Mutating a nanobody against a helix-turn-helix protein

Target, a helix-turn-helix protein: MTSKELIKTLMTEHDITNAEMAKTLGITQAALWDRLNPKKSDNTTVAKLGDMLSVMGYKIMVVPDETPIPEGGYEVGQTDMVG

Starting nanobody, numbered sequentially along the chain: QVQLVESGGALVQPGGSLRLSCAASGFTGRPHAMRWYRQAPGKEREWVAAILWRRGKKTYEDSVKGRFTISRDDARNTVYLQMNSLKPEDTAVYYCAAQGESRDPSTGLLENRNHWGQGTQVTVSS

Modelled complex:
């Protein structure tokens, strides 16, 4: 699951509007839409990803690779490869 | 199991004030966030305000900023929406939503879901 896919999935699942997300990030809704455009390379910084996740009640953790995914958690297998 | 109870909706004159309440129960702890939405007749539901519990961050839709204030009572898992300087365009059913962790009683699995109240009517009319 890419970072963009995760953000879009979580926003839909938790009824988070583009208006709230953009306001929290201090950007326009158009800028948010562009940032989440699946046609573009995913250049999202860890800080930006963390900010978006926090709107939805999630945080980023760095753990040893063999660590099990916690209940209710996600693993982000991000590649910058475009199909 | 999770329940949200909104209250405080009423008919008021333009320029008036109301305070809405939303009490949440059935989460395994404090909700992560509580939000207000509204839906006017013939329109889609729109986001109004949010409070993120852990960080205490409050955000508002532009048309209500400066007039509405979201606040919380941590002890009661209750959020309030203080609405001042009400205008006819604020007329809507106001819905509370709360996001938090709970156990699904049928599966036992931990869920982090958004839950909705039934809504409370606010009417601003002369």
């Amino acid at each position: 699951m890419t970072s963009k896919e995760l953000i879009k999935t979580l926003m839909t699942e938790h009824d988070i509007t583009n208006a709230e997300m953009a306001k929290t990030l201090g950007i326009t809704q158009a800028a948010l839409w562009d940032r989440l455009n699946p046609k573009k390379s995913d250049n999202t910084t860890v800080a930006k990803l963390g900010d978006m996740l926090s709107v939805m009640g999630y945080k980023i953790m760095v753990v040893p690779d063999e660590t099990p995914i916690p209940e209710g958690g996600y693993e982000v297998g991000q590649t910058d490869m475009v199909g | 199991q999770v329940q949200l109870v909104e209250s405080g909706g009423a008919l008021v004159q333009p320029g008036g004030s109301l305070r809405l309440s939303c009490a949440a129960s059935g989460f395994t702890g404090r909700p992560h966030a509580m939000r207000w939405y509204r839906q006017a007749p013939g329109k889609e539901r729109e986001w109004v305000a949010a409070i993120l519990w852990r960080r205490g961050k409050k955000t508002y839709e532009d048309s209500v900023k400066g007039r509405f204030t979201i606040s919380r009572d941590d002890a009661r898992n209750t959020v309030y929406l203080q609405m001042n300087s009400l205008k006819p365009e604020d007329t809507a059913v106001y819905y509370c939503a709360a996001q938090g962790e709970s156990r699904d009683p049928s599966t036992g699995l931990l869920e982090n879901r958004n839950h909705w109240g039934q809504g409370t009517q606010v009417t601003v009319s002369s």

All structures and binding outcomes here are computed predictions, not measurements.

1. Q: Binder T59 in CDR2 rests against target K23 and T24, and binder N112 in CDR3 hydrogen-bonds to target H14 and Y58. How should T59N+N112L rank against the starting design? A: Below it in predicted binding, so the start remains the current lead. The variant has no reliable placement on the target, leaving the cause open.

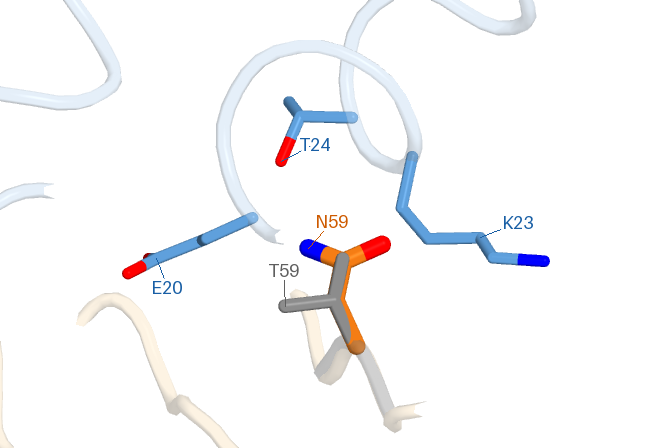
T59N overlaid on the earlier pose by target E20, K23 and T24, with the old side chain gray, the new orange and target residues blue. The close-ups each come from a single predicted structure, whose polar contacts are dashed; the text follows the consensus of the predictions, so the two can differ.

2. Q: Binder R55 in CDR2 grazes target S54, and binder L109 in CDR3 grazes target E71. Does R55G+L109R raise, lower or preserve binding? A: It raises predicted binding and becomes the current lead. G55 has no lasting contact, and R109 only brushes target E71. Attraction to that acidic residue may help, but the contacts don't establish it.

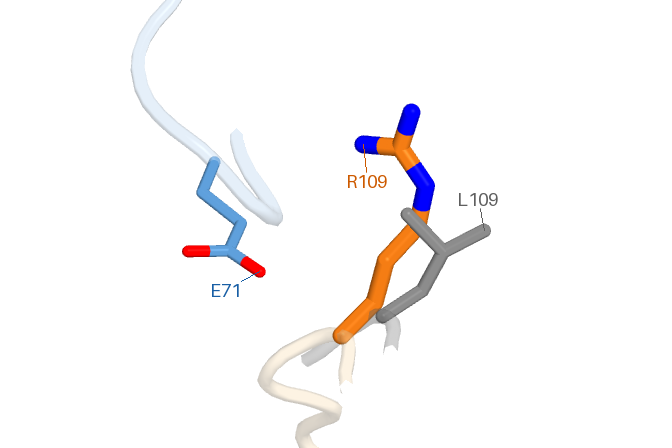
L109R beside target E71.

3. Q: Binder H32 in CDR1 hydrogen-bonds to the target backbone at V55 and G57 and lies against M56 and G57. Binder R109 brushes target E71. Should H32D+R109K be carried forward? A: No, it is predicted to undermine binding badly. No dependable pose emerges. R109K keeps its charge, so a plausible cause is that aspartate cannot replace histidine's ring or donate its hydrogen bonds.

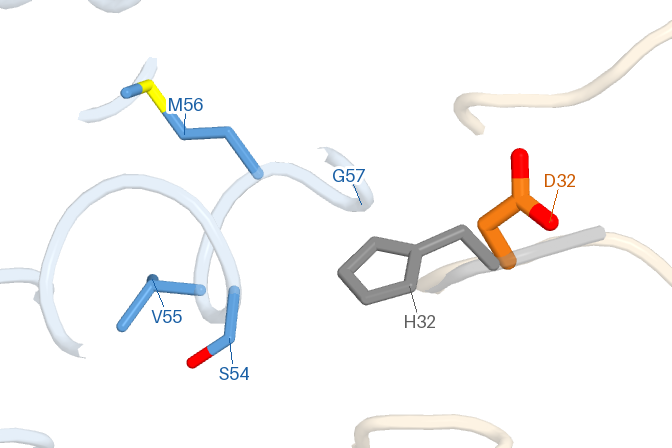
H32D overlaid on the earlier pose by target S54, V55, M56 and G57.

4. Q: Binder L52 in CDR2 lightly touches target T24 and V55, while binder N114 in CDR3 hydrogen-bonds to target D15 and the backbone of H14. Is L52I+N114H stronger or weaker than the current lead? A: Weaker, by prediction, and its placement is uncertain. Histidine may fit those hydrogen bonds less well than a compact amide, though L52I could contribute.

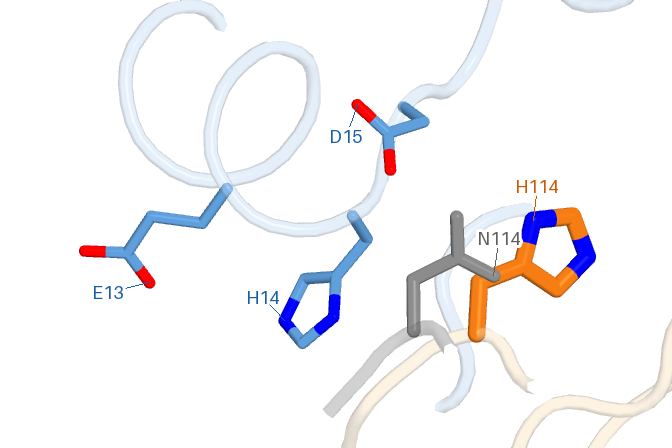
N114H near target E13, H14 and D15.

5. Q: Binder R35 lies against target I16 and forms a salt bridge with target E20. Binder Q99 in CDR3 touches target H14 and hydrogen-bonds to the target backbone at M56. Would R35F+Q99R hurt binding? A: Yes, it is predicted to hurt. There is no trustworthy pose to inspect, but phenylalanine cannot form the salt bridge, and arginine may be too long for position 99.

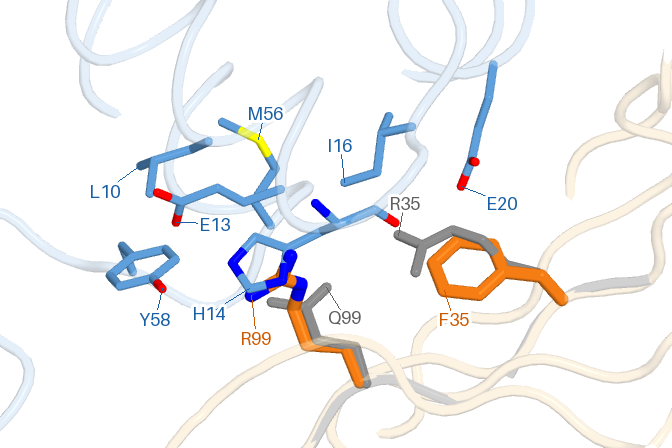
R35F+Q99R overlaid on the earlier pose near target H14, I16, E20 and M56.

6. Q: Binder H32 bonds to the target backbone at V55 and G57, and binder N114 to target H14 and D15. Does H32Y+N114H reduce binding? A: Yes, predicted binding falls, with no clear docking arrangement. Both replacements are larger and may disturb closely spaced hydrogen bonds. N114H also appears in round 4, but neither round isolates it.

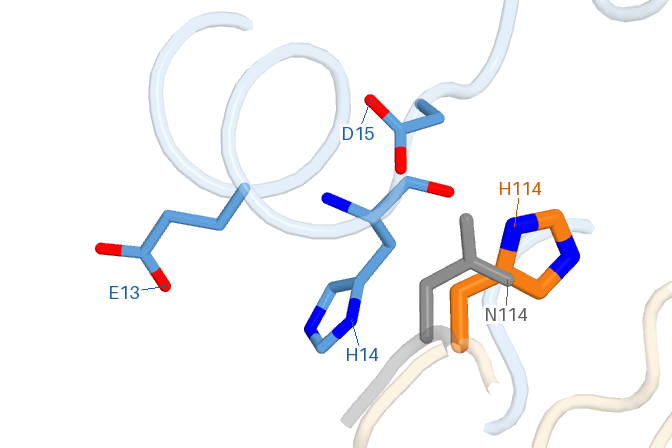
N114H beside target E13, H14 and D15.

7. Q: Binder K57 in CDR2 rests on target T24 and hydrogen-bonds to its backbone, while binder R103 in CDR3 skims target E71. Where should K57R+R103S rank against the current lead? A: Below it in predicted binding. R57 only grazes target T24 and S103 has no lasting contact, although binder Q99 gains a hydrogen bond to target H14. Losing lysine's fit, or a positive charge near target E71, may outweigh that gain.

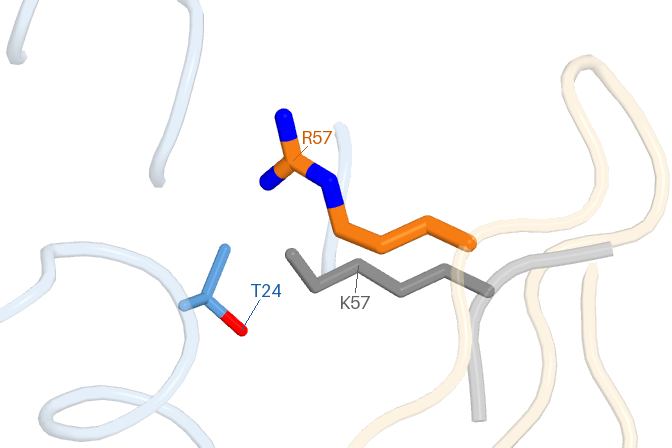
K57R beside target T24.

8. Q: Binder N112 bonds to target H14 through its own backbone, and binder N114 bonds to target H14 and D15. Does N112L+N114M raise, lower or preserve binding? A: It lowers predicted binding sharply, and no convincing pose is found. Neither new side chain can reproduce an amide's hydrogen bonds, which probably matters beside target D15.

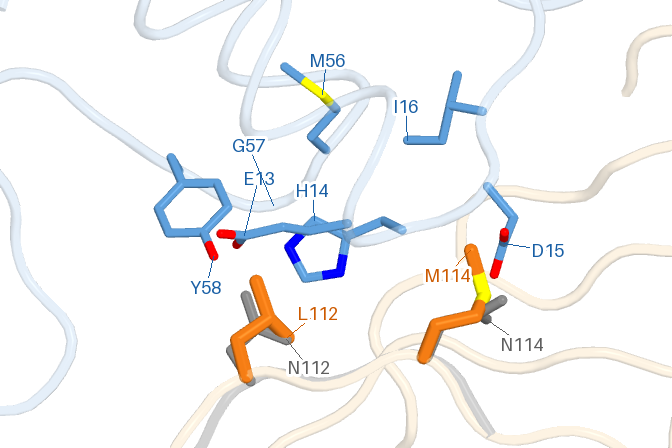
N112L+N114M overlaid on the earlier pose near target H14, D15, G57 and Y58.

9. Q: In CDR3, binder L110 and N112 use their backbones to hydrogen-bond to target E71 and H14, respectively. Should L110I+N112D go into the current lead? A: No, it is expected to weaken binding greatly. The pose is unresolved. Branching near the backbone might reshape the loop, and an added negative charge may suit the acidic surroundings poorly.

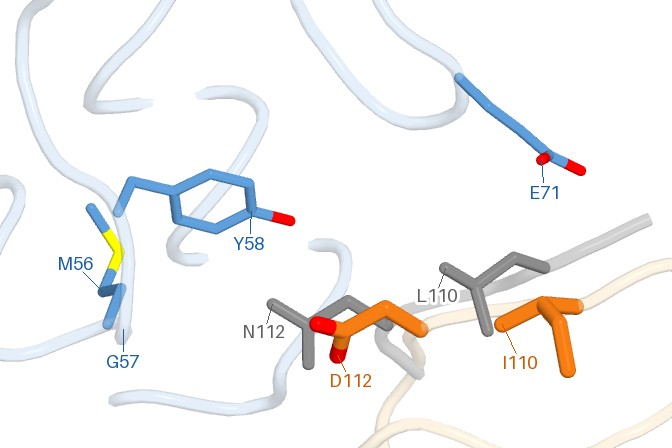
L110I+N112D overlaid on the earlier pose by target M56, G57, Y58 and E71.

10. Q: L110N+N112Q changes the same two binder residues, whose backbones bond to target E71 and H14. Is this variant stronger or weaker? A: Much weaker in the prediction, again without a reliable placement. Backbone bonds can depend on how side chains shape a loop, so losing leucine or lengthening the amide may shift CDR3.

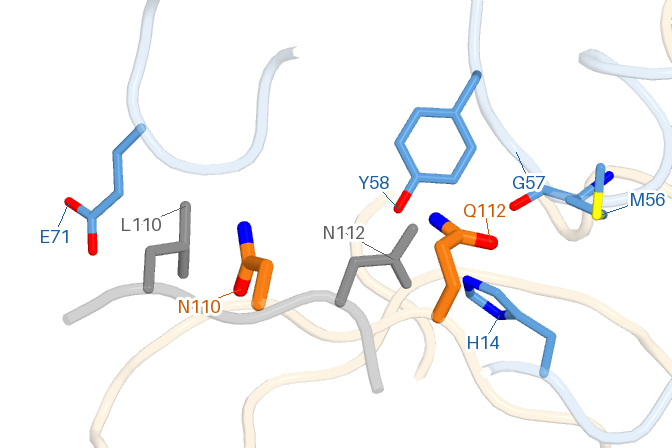
L110N+N112Q near target H14, G57, Y58 and E71.

11. Q: Binder H32 holds the target stretch from V55 to G57, and the backbone of binder N112 bonds to target H14. Would H32D+N112L hurt binding? A: Yes, modelled binding suffers. The nanobody adopts a different pose, where D32 forms a salt bridge with target K8, and L112 touches target M11 and bonds through its backbone to target N18. These contacts apparently do not make up for the original arrangement.

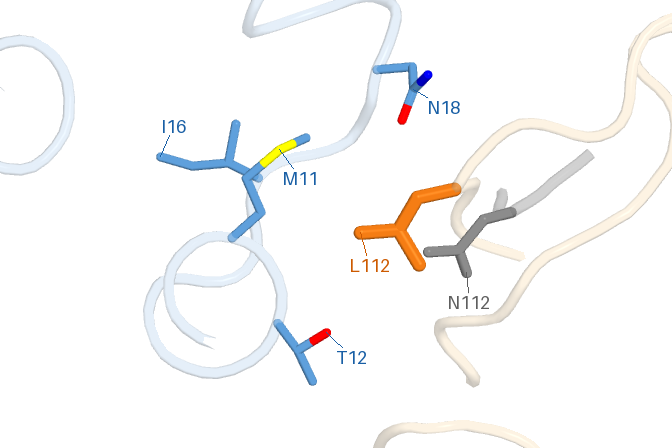
N112L near target M11, T12, I16 and N18, with the old binder overlaid on the new pose.

12. Q: Binder R30 in CDR1 and G56 in CDR2 make no consistent contact with the target. Does R30S+G56D reduce binding? A: No, it increases predicted binding, and both mutations join the current lead. Neither new residue holds a contact. Elsewhere, binder Y37 and T59 gain hydrogen bonds to target E20 and T24, respectively, while binder W47 and A50 lose packing against target T17 and E20. The benefit may be indirect, through loop shape or charge.

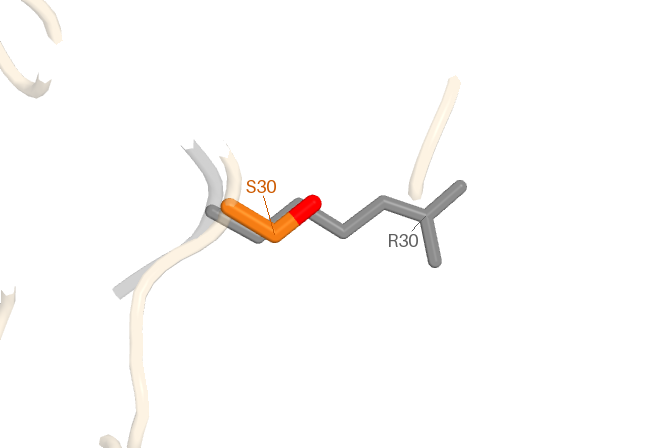
R30S, with no target residue near enough to draw.

13. Q: In the current lead's CDR3, E101 has no stable target contact and N112 hydrogen-bonds to target Y58. How should E101R+N112F rank? A: Above the current lead in predicted binding, so it takes over. R101 makes no lasting contact, but F112 nestles against target H14, G57 and Y58. Binder H32 gains bonds to the target backbone at S54 and V55, while the hydrogen bonds gained in round 12 disappear. An aromatic ring plausibly suits this patch better than leucine, aspartate or glutamine, though the charge reversal at 101 may also help.

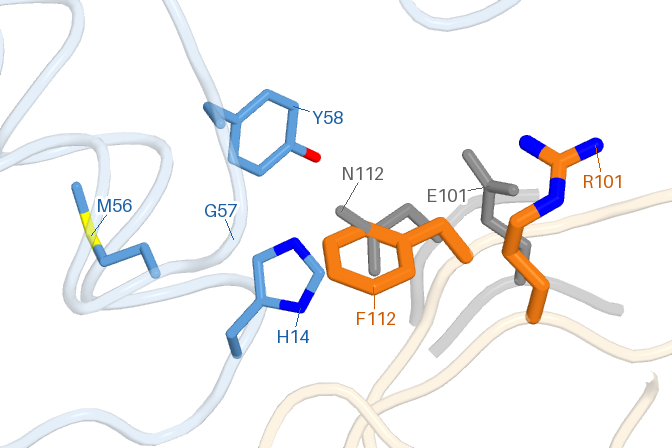
E101R+N112F with target H14, M56, G57 and Y58.

14. Q: Binder R101 has no regular target partner, and binder F112 lies against target H14, G57 and Y58. Does R101L+F112N raise, lower or preserve binding? A: It lowers predicted binding by a wide margin. L101 has no steady partner either, and N112 trades the ring's packing for a hydrogen bond to the target backbone at M56. Binder R103 and L110 gain contacts with target E71, apparently too little to compensate. This supports a role for the ring, but position 101 again changes with it.

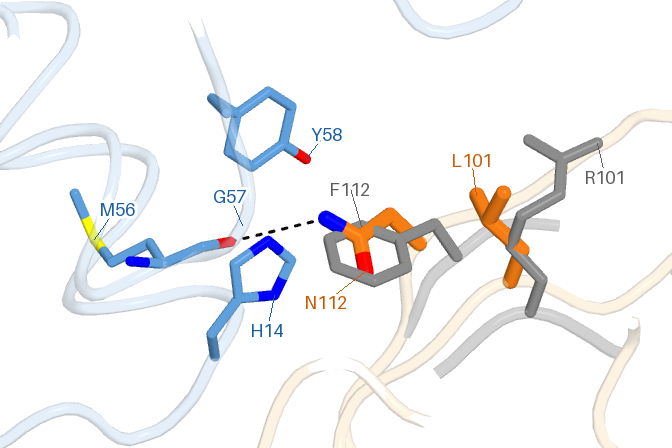
R101L+F112N with target H14, M56, G57 and Y58.

15. Q: Binder Q99 hydrogen-bonds to target H14 and the backbone of target M56, while binder L110 just reaches target E71. Should Q99D+L110K be adopted? A: No, computed binding drops steeply, and no credible pose remains. Aspartate is shorter than glutamine and lacks its hydrogen-bond donor, so it may fail to bridge those partners. L110K could share the blame.

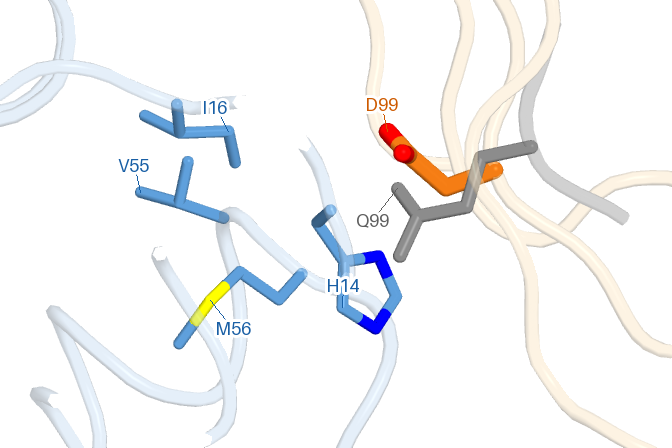
Q99D near target H14, I16, V55 and M56.

16. Q: Binder E111 in CDR3 has no persistent target contact, while binder N114 bonds to target D15 and the backbone of H14. Is E111K+N114M a stronger or weaker binder? A: It is predicted to be far weaker. K111 has no firm contact, and M114 touches target H14 without the hydrogen bonds. Binder W116 loses its bond to target D15, and binder A50 its packing on target E20, although binder R109 settles against target E71. The lost polar network is a likely cause, consistent with the other mutations at 114.

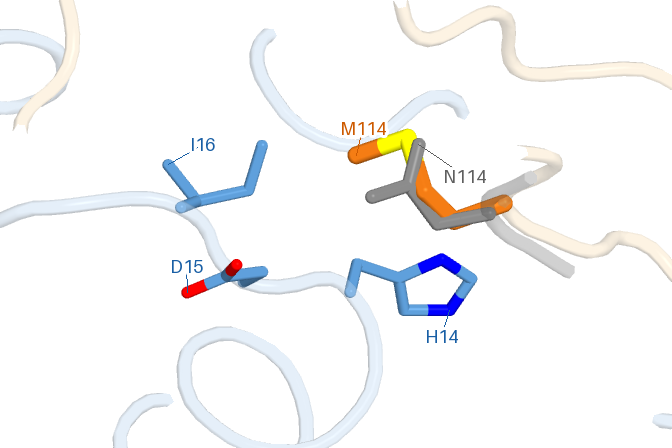
N114M beside target H14, D15 and I16.

The best design is the lead from round 13, carrying R30S+R55G+G56D+E101R+L109R+N112F. It is predicted to bind far better than the start, with moderate confidence in its modelled interface.

Final sequence: QVQLVESGGALVQPGGSLRLSCAASGFTGSPHAMRWYRQAPGKEREWVAAILWRGDKKTYEDSVKGRFTISRDDARNTVYLQMNSLKPEDTAVYYCAAQGRSRDPSTGRLEFRNHWGQGTQVTVSS

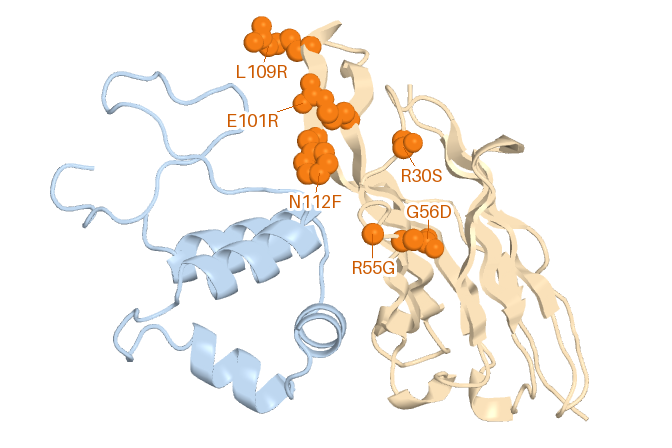
The final complex, with the target pale blue, the binder pale orange and side chains that differ from the start as orange spheres.

What does this target want? Mutations come in pairs throughout, so preferences at single positions are inferences. The predictions favor an aromatic ring at binder 112, against target H14, G57 and Y58. They also favor keeping well-fitted hydrogen-bonding side chains: binder H32 for the target backbone at S54, V55 and G57, binder Q99 for target H14 and M56, and binder N114 for target H14 and D15, supported by framework Y37 and W116.

Along the target helix bearing E20, K23 and T24, binder W47, A50, K57 and T59 supply the packing. Complementary charges complete the modelled interface, with binder R35, D62 and R109 pairing with target E20, K23 and E71, respectively.

The predictions disfavor variants with aspartate at binder 32, 99 or 112, leucine or glutamine at 112, or histidine or methionine at 114. Apart from N112F, the favored mutations all fall at positions that had little or no target contact, leaving the central polar side chains in place.